# Single-residue swaps in a nanobody against Tn916 excisionase

The target is the excisionase of the bacterial transposon Tn916.

Target sequence: MMQEKNIPFWEKYTLTVSEACAYFHIGDKKFRQILEDYPDADFLLMNGKRIMIKRKRFEQFLDRAEMI

Starting nanobody, numbered sequentially rather than by an antibody scheme: QGQLVESGGGLVQPGGSLRLSCADAGDLIGYYPMAWYRQAPGKERELVARILRSGSTIYADFVKGRFTISRDNAKSTLYLQMNSLKPEDTAMYYCARRQVESDGTLNDYWGQGTRVTVSA

Here is the predicted structure of the unmutated complex.
């Protein structure tokens, strides 16, 4: 089994919820509330039941948001 | 973990009205987005209406102003007021609570449903 390389968050195309919380500096509870409130957002990618975040799309969401 | 229980369904004539209720024993309705879905025989489950944590509402196009989603946090109850009912509204109606778990898992919690029959 090849050893997985450690890719920095800013280079990842998708992030787990935990990685996104760390990268975007948003608390876990608040981040999960955003995911619950915006089920059709273009930054969501479902991996089975697990949510992945399209990093660049979420950056655009935050660029336009005044409050979270 | 709360249990969602729908009620208020029944048999109604075209043009009639029904008010569906969804009680949440876990008292979580005010803390999460809530939705009504429906499933007619042989069809996939489809969104009818959603109410966001903020109170903002979203409706499917087929609703066309006929239905209103609301909630009463003090009674821990979600409502769907259904007016101008049509035979094509005949379906099993479900309420759902959308929740993202701490491990990143998306769960929708569903009730057993309440049947609405609109007879021509």
């Amino acid at each position: 089994m090849m050893q997985e390389k450690n890719i920095p968050f800013w280079e990842k195309y998708t992030l787990t919820v935990s990685e996104a919380c760390a990268y975007f500096h948003i608390g876990d509870k608040k981040f999960r509330q955003i995911l619950e409130d915006y089920p059709d957002a273009d930054f969501l990618l479902m991996n089975g039941k697990r949510i992945m975040i399209k990093r660049k799309r979420f950056e655009q969401f935050l660029d336009r948001a005044e409050m979270i | 973990q709360g249990q969602l229980v729908e009620s208020g369904g029944g048999l109604v004539q075209p043009g009639g009205s029904l008010r569906l209720s969804c009680a949440d024993a876990g008292d979580l309705i005010g803390y999460y987005p809530m939705a009504w879905y429906r499933q007619a025989p042989g069809k996939e489950r489809e969104l009818v209406a959603r109410i966001l944590r903020s109170g903002s509402t979203i409706y499917a196009d087929f609703v066309k102003g006929r239905f209103t989603i609301s909630r009463d946090n003090a009674k821990s109850t979600l409502y769907l007021q259904m007016n101008s009912l049509k035979p094509e509204d005949t379906a099993m109606y479900y309420c759902a609570r959308r929740q993202v778990e701490s491990d990143g898992t998306l769960n929708d919690y569903w009730g057993q449903g309440t049947r609405v029959t609109v007879s021509a």

All structures and binding outcomes here are computed predictions, untested by experiment.

## 1. V100R

The first mutant carries V100R in CDR3. Binder V100 nestles against target R32, L35, E36 and I51, and its backbone hydrogen-bonds to R32 and E36. The swap is predicted to be strongly unfavorable for binding. No reliable binding mode emerges, probably because a long, charged side chain cannot fit the compact, partly nonpolar site. The starting design remains the reference, on which the next swap is made.

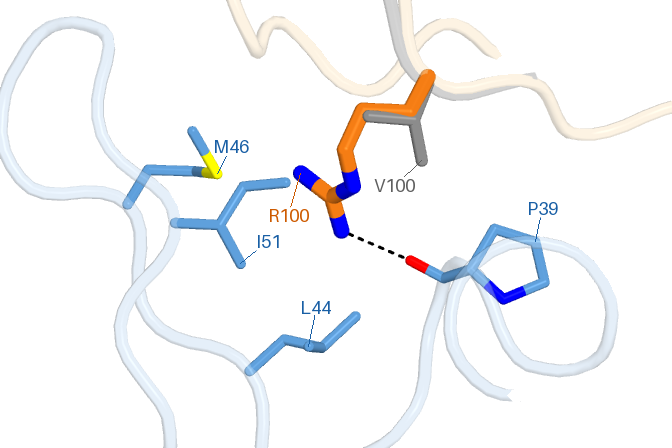
V100R near target P39, L44, M46 and I51, with the old binder overlaid on the new pose (old side chain gray, new orange, target blue). Dashes in these pictures mark polar contacts in a single prediction; a bond that most other predictions lack is treated as absent in the text.

## 2. E101R

E101R reverses the charge of a CDR3 residue that only grazes target R32. The mutant's affinity is estimated to be close to that of the reference. Arginine is equally peripheral, which may explain the tolerance. New contacts appear elsewhere, including a hydrogen bond from binder Y37 to target D40, but the swap is not kept.

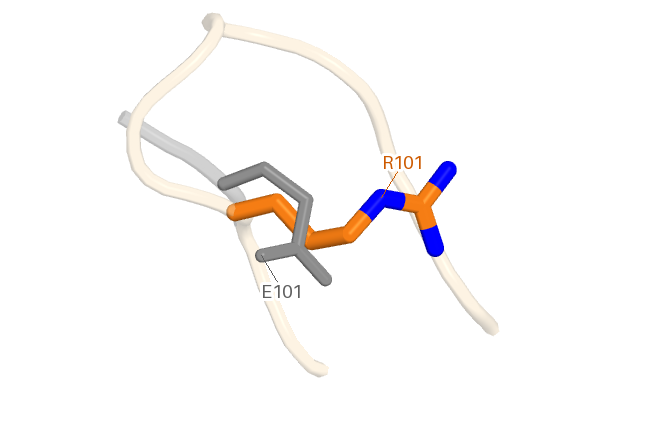
E101R, with no target residue near enough to show.

## 3. L52Q

In CDR2, L52Q replaces a leucine resting against target D37. The swap is expected to raise affinity, and this mutant becomes the reference. Glutamine only brushes D37, so added contact does not explain the gain. A neutral, polar amide may be a better neighbor for the carboxylate than leucine is.

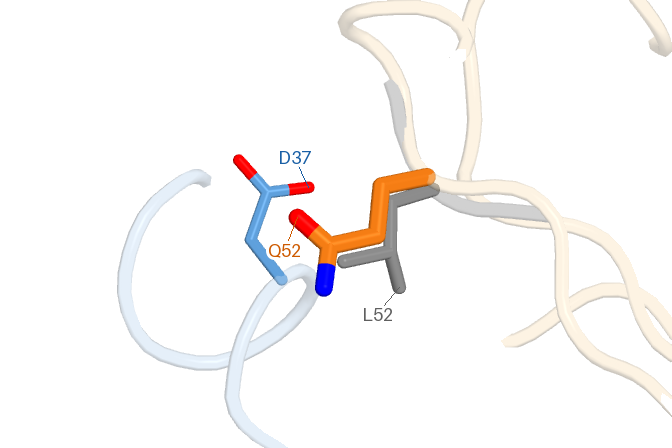
L52Q beside target D37.

## 4. S102T

S102T adds a methyl group to a CDR3 serine in marginal contact with target D28 and R32. The modelled interaction is preserved. Threonine keeps the same faint contacts, suggesting that either small, neutral side chain serves. The reference retains serine.

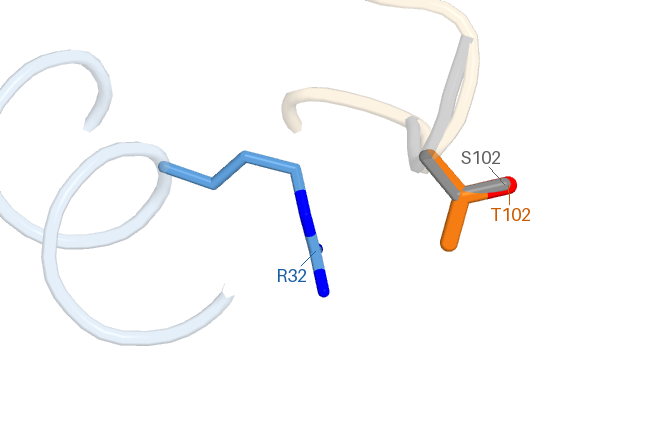
S102T beside target R32.

## 5. V100Y

V100Y puts an aromatic ring where the binder's valine meets target R32, L35, E36 and I51. It is predicted to be highly unfavorable and is discarded. The nanobody can no longer be placed with confidence. Since tyrosine is uncharged, bulk alone seems enough to disrupt this site.

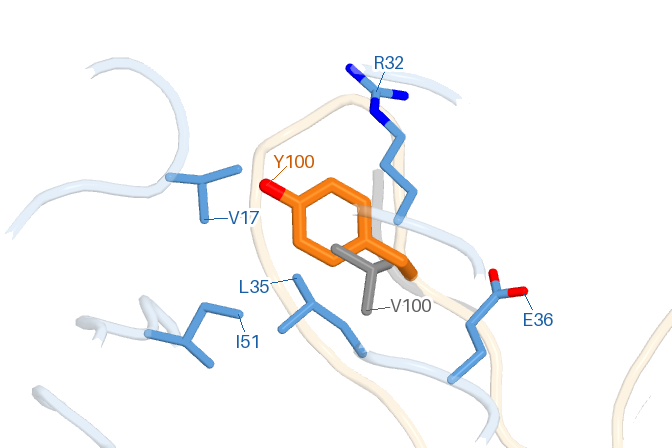
V100Y among target V17, R32, L35, E36 and I51.

## 6. R53W

R53W replaces a CDR2 arginine that forms salt bridges with target E36 and D37, lies against Q33 and D37, and hydrogen-bonds to the Q33 backbone. Affinity is estimated to be higher than that of the reference, and the swap is carried forward with L52Q.

Tryptophan rests on Q33, while its backbone bonds to D37. Binder Q52 now packs against D37, and binder R98 gains hydrogen bonds to the backbone of target L35 and E36. Binder R50 loses a salt bridge to target D40, and binder T105 loses its packing on target K49. A broad ring lying on the helix plausibly outweighs the lost charge pairs.

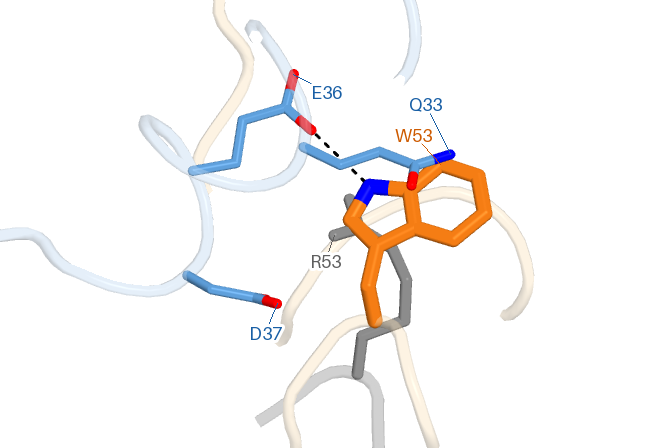
R53W with target Q33, E36 and D37.

## 7. R50E

R50E reverses the charge of the binder's CDR2 arginine that leans on target P39. The swap is expected to lower affinity sharply and is not kept. Glutamate loses P39 and scarcely reaches target D37, while binder R98 loosens its hold on target L35 and E36. Lost packing and repulsion from the acidic stretch around D37 and D40 are likely causes.

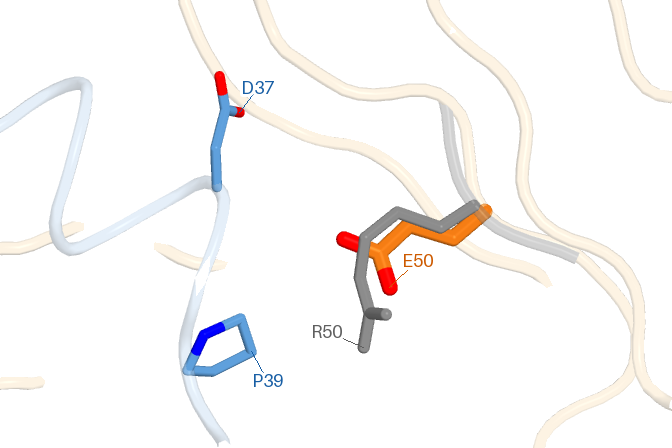
Binder R50E with target D37 and P39.

## 8. W53K

W53K restores a positive charge where the binder's tryptophan lies on target Q33 and bonds through its backbone to D37. The modelled interaction is weakened, so tryptophan stays. Lysine keeps both contacts, and the changes at binder R50, R98 and T105 that accompanied R53W are reversed. This position appears to benefit more from a broad surface than from charge.

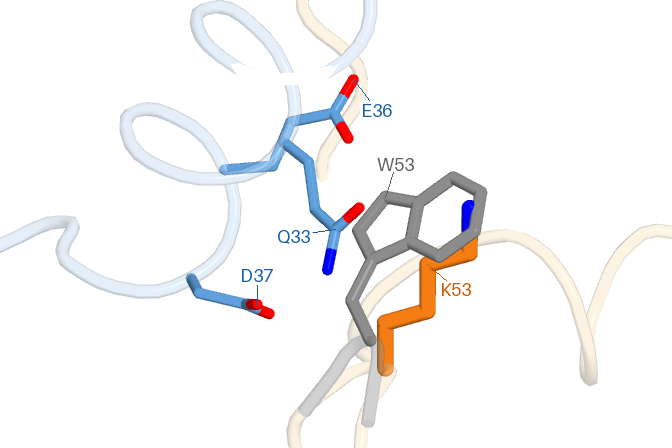
W53K with target Q33, E36 and D37.

## 9. Q52D

Q52D alters the binder glutamine, which in the current reference touches target D37 and hydrogen-bonds to its backbone. The swap is predicted to be very unfavorable and is dropped. Aspartate still contacts D37 but lacks the hydrogen bond, and binder R98 loses its bonds to the target backbone. The shorter side chain probably brings like charges together, and it has no amide to donate a bond.

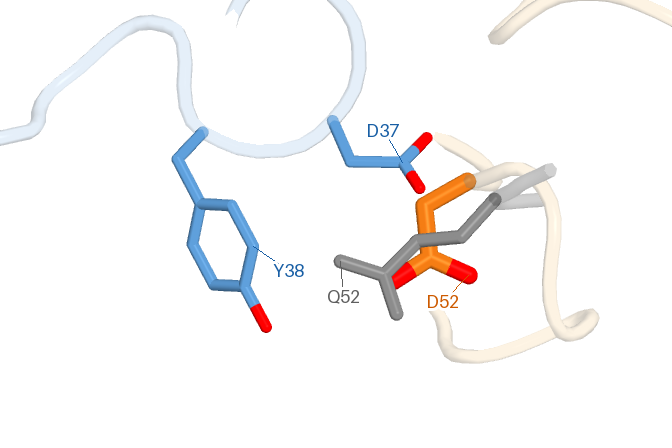
Q52D with target D37 and Y38.

## 10. P33V

In CDR1, P33V replaces a proline seated against target E36 and D37. Estimated affinity falls far below that of the reference, which is retained. Valine keeps both contacts, but neighboring binder Y32 loses its packing on E36. Proline's rigid ring may hold the loop in a shape that suits the target helix.

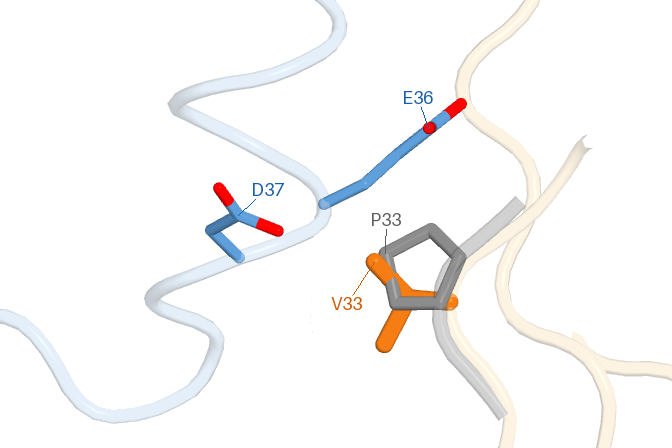
P33V with target E36 and D37.

## 11. Q52Y

Q52Y substitutes tyrosine for the binder glutamine that contacts target D37 and bonds to its backbone. The swap is expected to lower affinity greatly, and glutamine stays. Tyrosine touches D37 without that hydrogen bond, and binder R98 loses its bond to target E36. The position seems to prefer a modest, flexible polar group to a large ring.

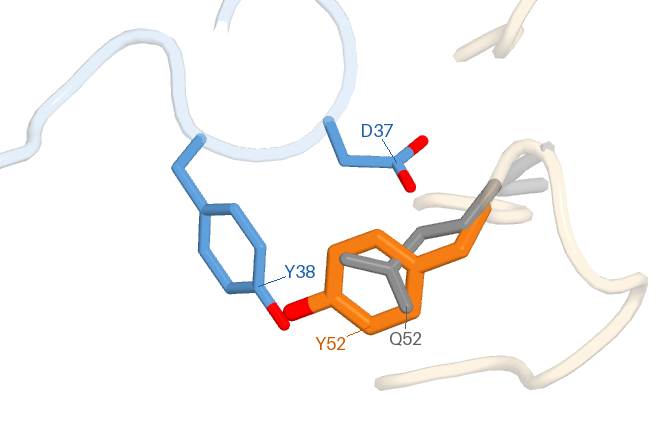
Q52Y with target D37 and Y38.

## 12. R98L

R98L removes a CDR3 arginine that lies against target E36 and P39 and hydrogen-bonds to the backbone of L35 and E36. The computed interaction is preserved, and the reference is unchanged. Leucine keeps only the P39 contact, while binder W53 gains packing on E36. The arginine's hydrogen bonds thus appear dispensable or readily offset.

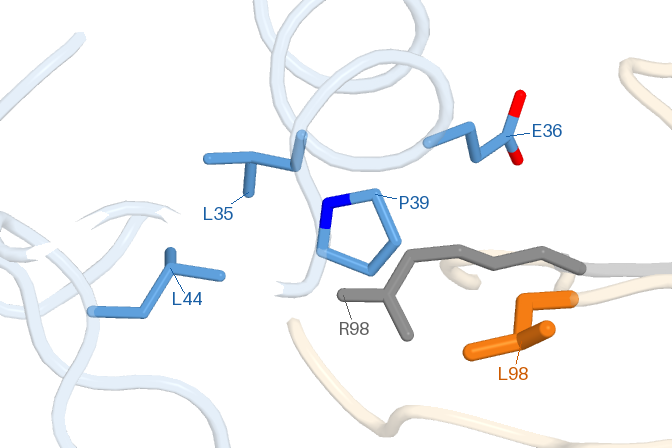
R98L among target L35, E36, P39 and L44.

## 13. V100K

V100K places lysine at the binder position surrounded by target R32, L35, E36 and I51. It is predicted to be severely unfavorable and is rejected. As with arginine and tyrosine, no dependable pose results. All three are larger than valine, pointing to a tight size limit, and burying a charge probably adds to the cost.

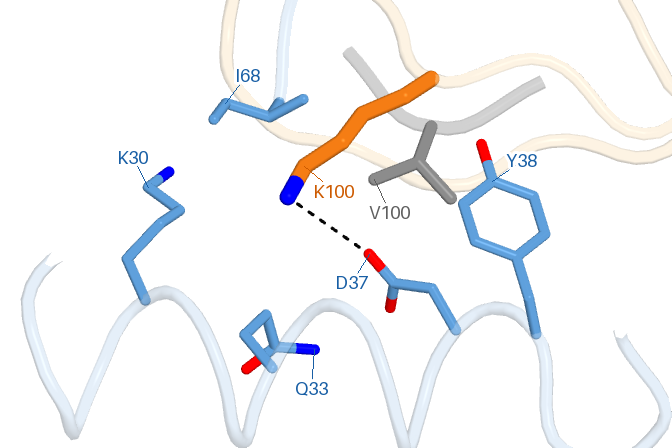
V100K near target K30, Q33, D37, Y38 and I68, with the old binder overlaid on the new pose.

## 14. S102D

S102D introduces an acid where the binder's serine skims target D28 and R32. Affinity is estimated to be much lower than that of the reference, so serine stays. Aspartate forms a salt bridge with R32 but also approaches the like-charged D28. Binder Q52 loses its bond to target D37, and binder R98 trades its bonds to target L35 and E36 for one to P39. Repulsion and the accompanying rearrangement may outweigh the new salt bridge.

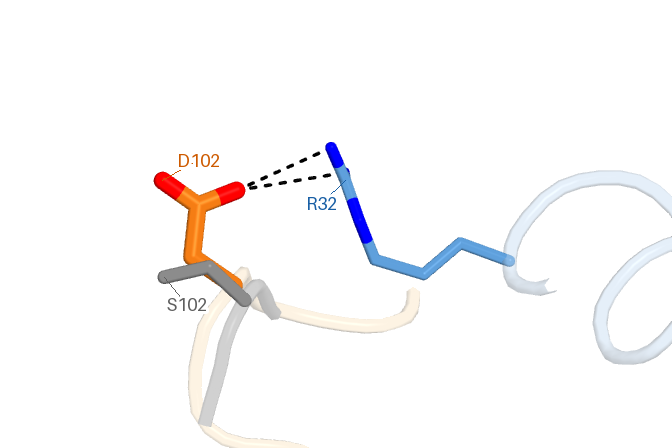
S102D beside target R32.

## 15. R98V

R98V puts a short, branched side chain in place of the binder arginine that contacts target E36 and P39 and bonds to the L35 and E36 backbone. The swap is expected to raise affinity and joins L52Q and R53W in the reference.

Valine touches only P39. Binder framework residue Y37 now meets and hydrogen-bonds to target D40, and binder R50 reaches target D37, although D37 loses its contact with binder P33 and its hydrogen bond from Q52. Since leucine is neutral here, valine's smaller size may be what lets the surrounding surface settle against the target.

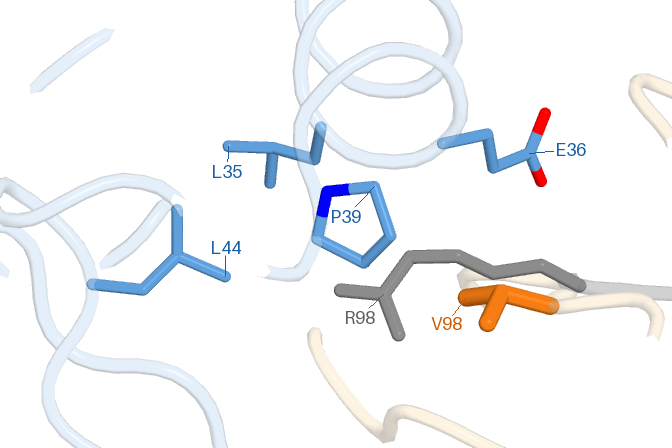
R98V among target L35, E36, P39 and L44.

## 16. T105D

T105D replaces a CDR3 threonine lying against target K49. The modelled interaction is greatly weakened, and the swap is discarded. Despite the prospect of pairing with lysine, no trustworthy pose is found, so contacts cannot explain the result. Threonine may support the extended shape that lets binder G104 and L106 pair with the target strand.

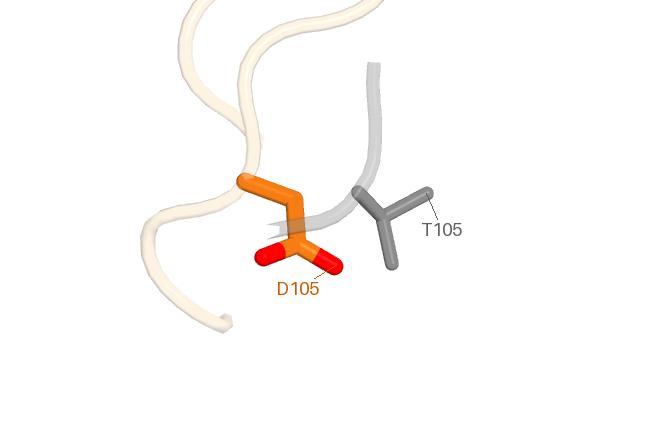
T105D with the old binder overlaid on the new pose and no target residue near enough to show.

## 17. N107Y

N107Y enlarges a CDR3 residue in glancing contact with target K49. It is predicted to be neutral for binding and is not adopted. Tyrosine also only grazes K49, presumably leaving room for its ring. Binder P33 regains contact with target D37, and the binder D103 backbone bonds to target R50, without evident benefit.

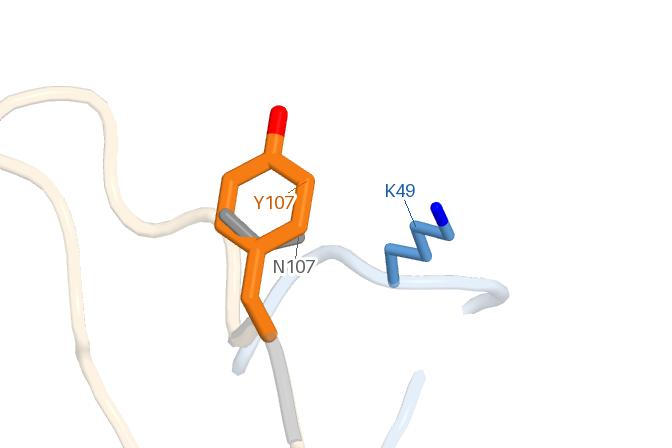
N107Y beside target K49.

## 18. E101S

E101S shortens and neutralizes the binder glutamate at the edge of target R32. Estimated affinity is similar to that of the reference, which stands. Serine makes the same slight contact. Together with E101R, this suggests that charge matters little here.

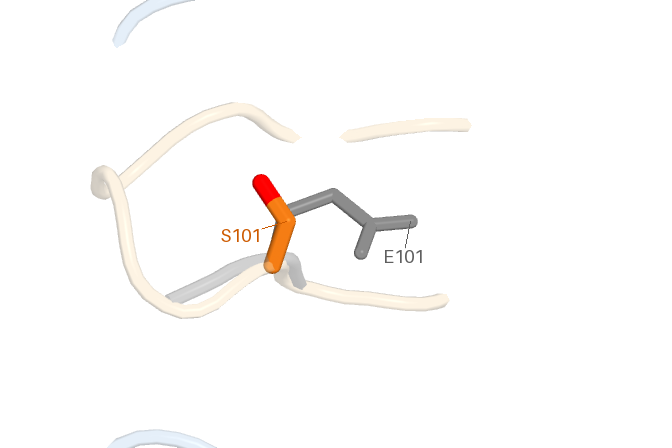
E101S, with no target residue near enough to show.

## 19. I29L

I29L changes a CDR1 residue with no consistent target contact. The swap is expected to leave affinity intact and is not carried forward. The binder D103 backbone gains a bond to target R50, but leucine itself makes no lasting contact, which probably explains the indifference.

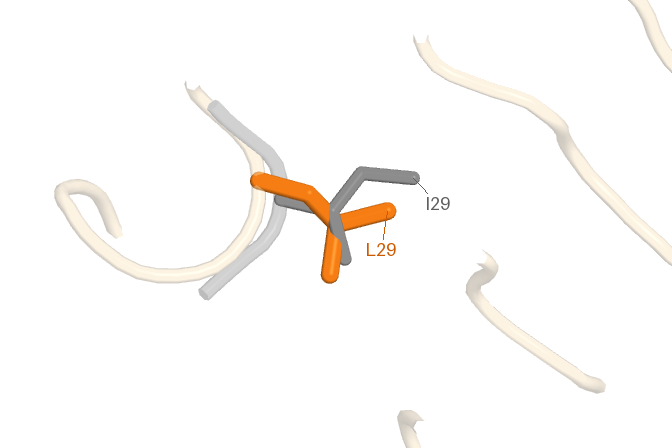
I29L, with no target residue near enough to show.

## Final design and target preferences

The best design combines L52Q, R53W and R98V. It is predicted to bind far better than the starting nanobody, with moderate confidence in the modelled interface.

Final sequence: QGQLVESGGGLVQPGGSLRLSCADAGDLIGYYPMAWYRQAPGKERELVARIQWSGSTIYADFVKGRFTISRDNAKSTLYLQMNSLKPEDTAMYYCARVQVESDGTLNDYWGQGTRVTVSA

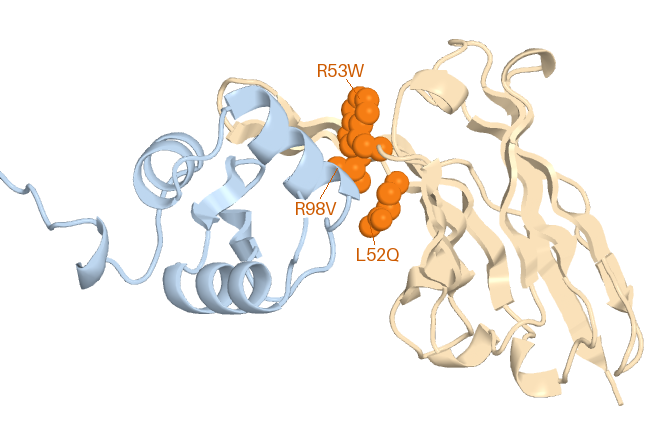
The final complex, with the target pale blue, the binder pale orange and the L52Q, R53W and R98V side chains as orange spheres.

The predictions favor a CDR3 that fits against both the target's helix and its strand. Binder V100 supplies a compact nonpolar side chain among target R32, L35, E36 and I51. Binder G104 and L106 pair backbone to backbone with target I51 and K49, while T105 rests on K49 and L106 covers target M46 and I51.

Along the largely acidic target surface from Q33 to D40, the predictions favor a binder with proline at 33, arginine at 50, a neutral amide at 52, a broad aromatic ring at 53 and a small branched residue at 98, with Y37 bonding to target D40. Fit appears to count for more than positive charge at 53 and 98. Binder positions 29, 101 and 107 tolerate the swaps tried, and 102 accepts serine or threonine.

The predictions disfavor larger side chains at binder position 100, tyrosine at 52, valine at 33, lysine in place of W53, and acidic residues at 50, 52, 102 or 105, even where a basic target residue lies nearby.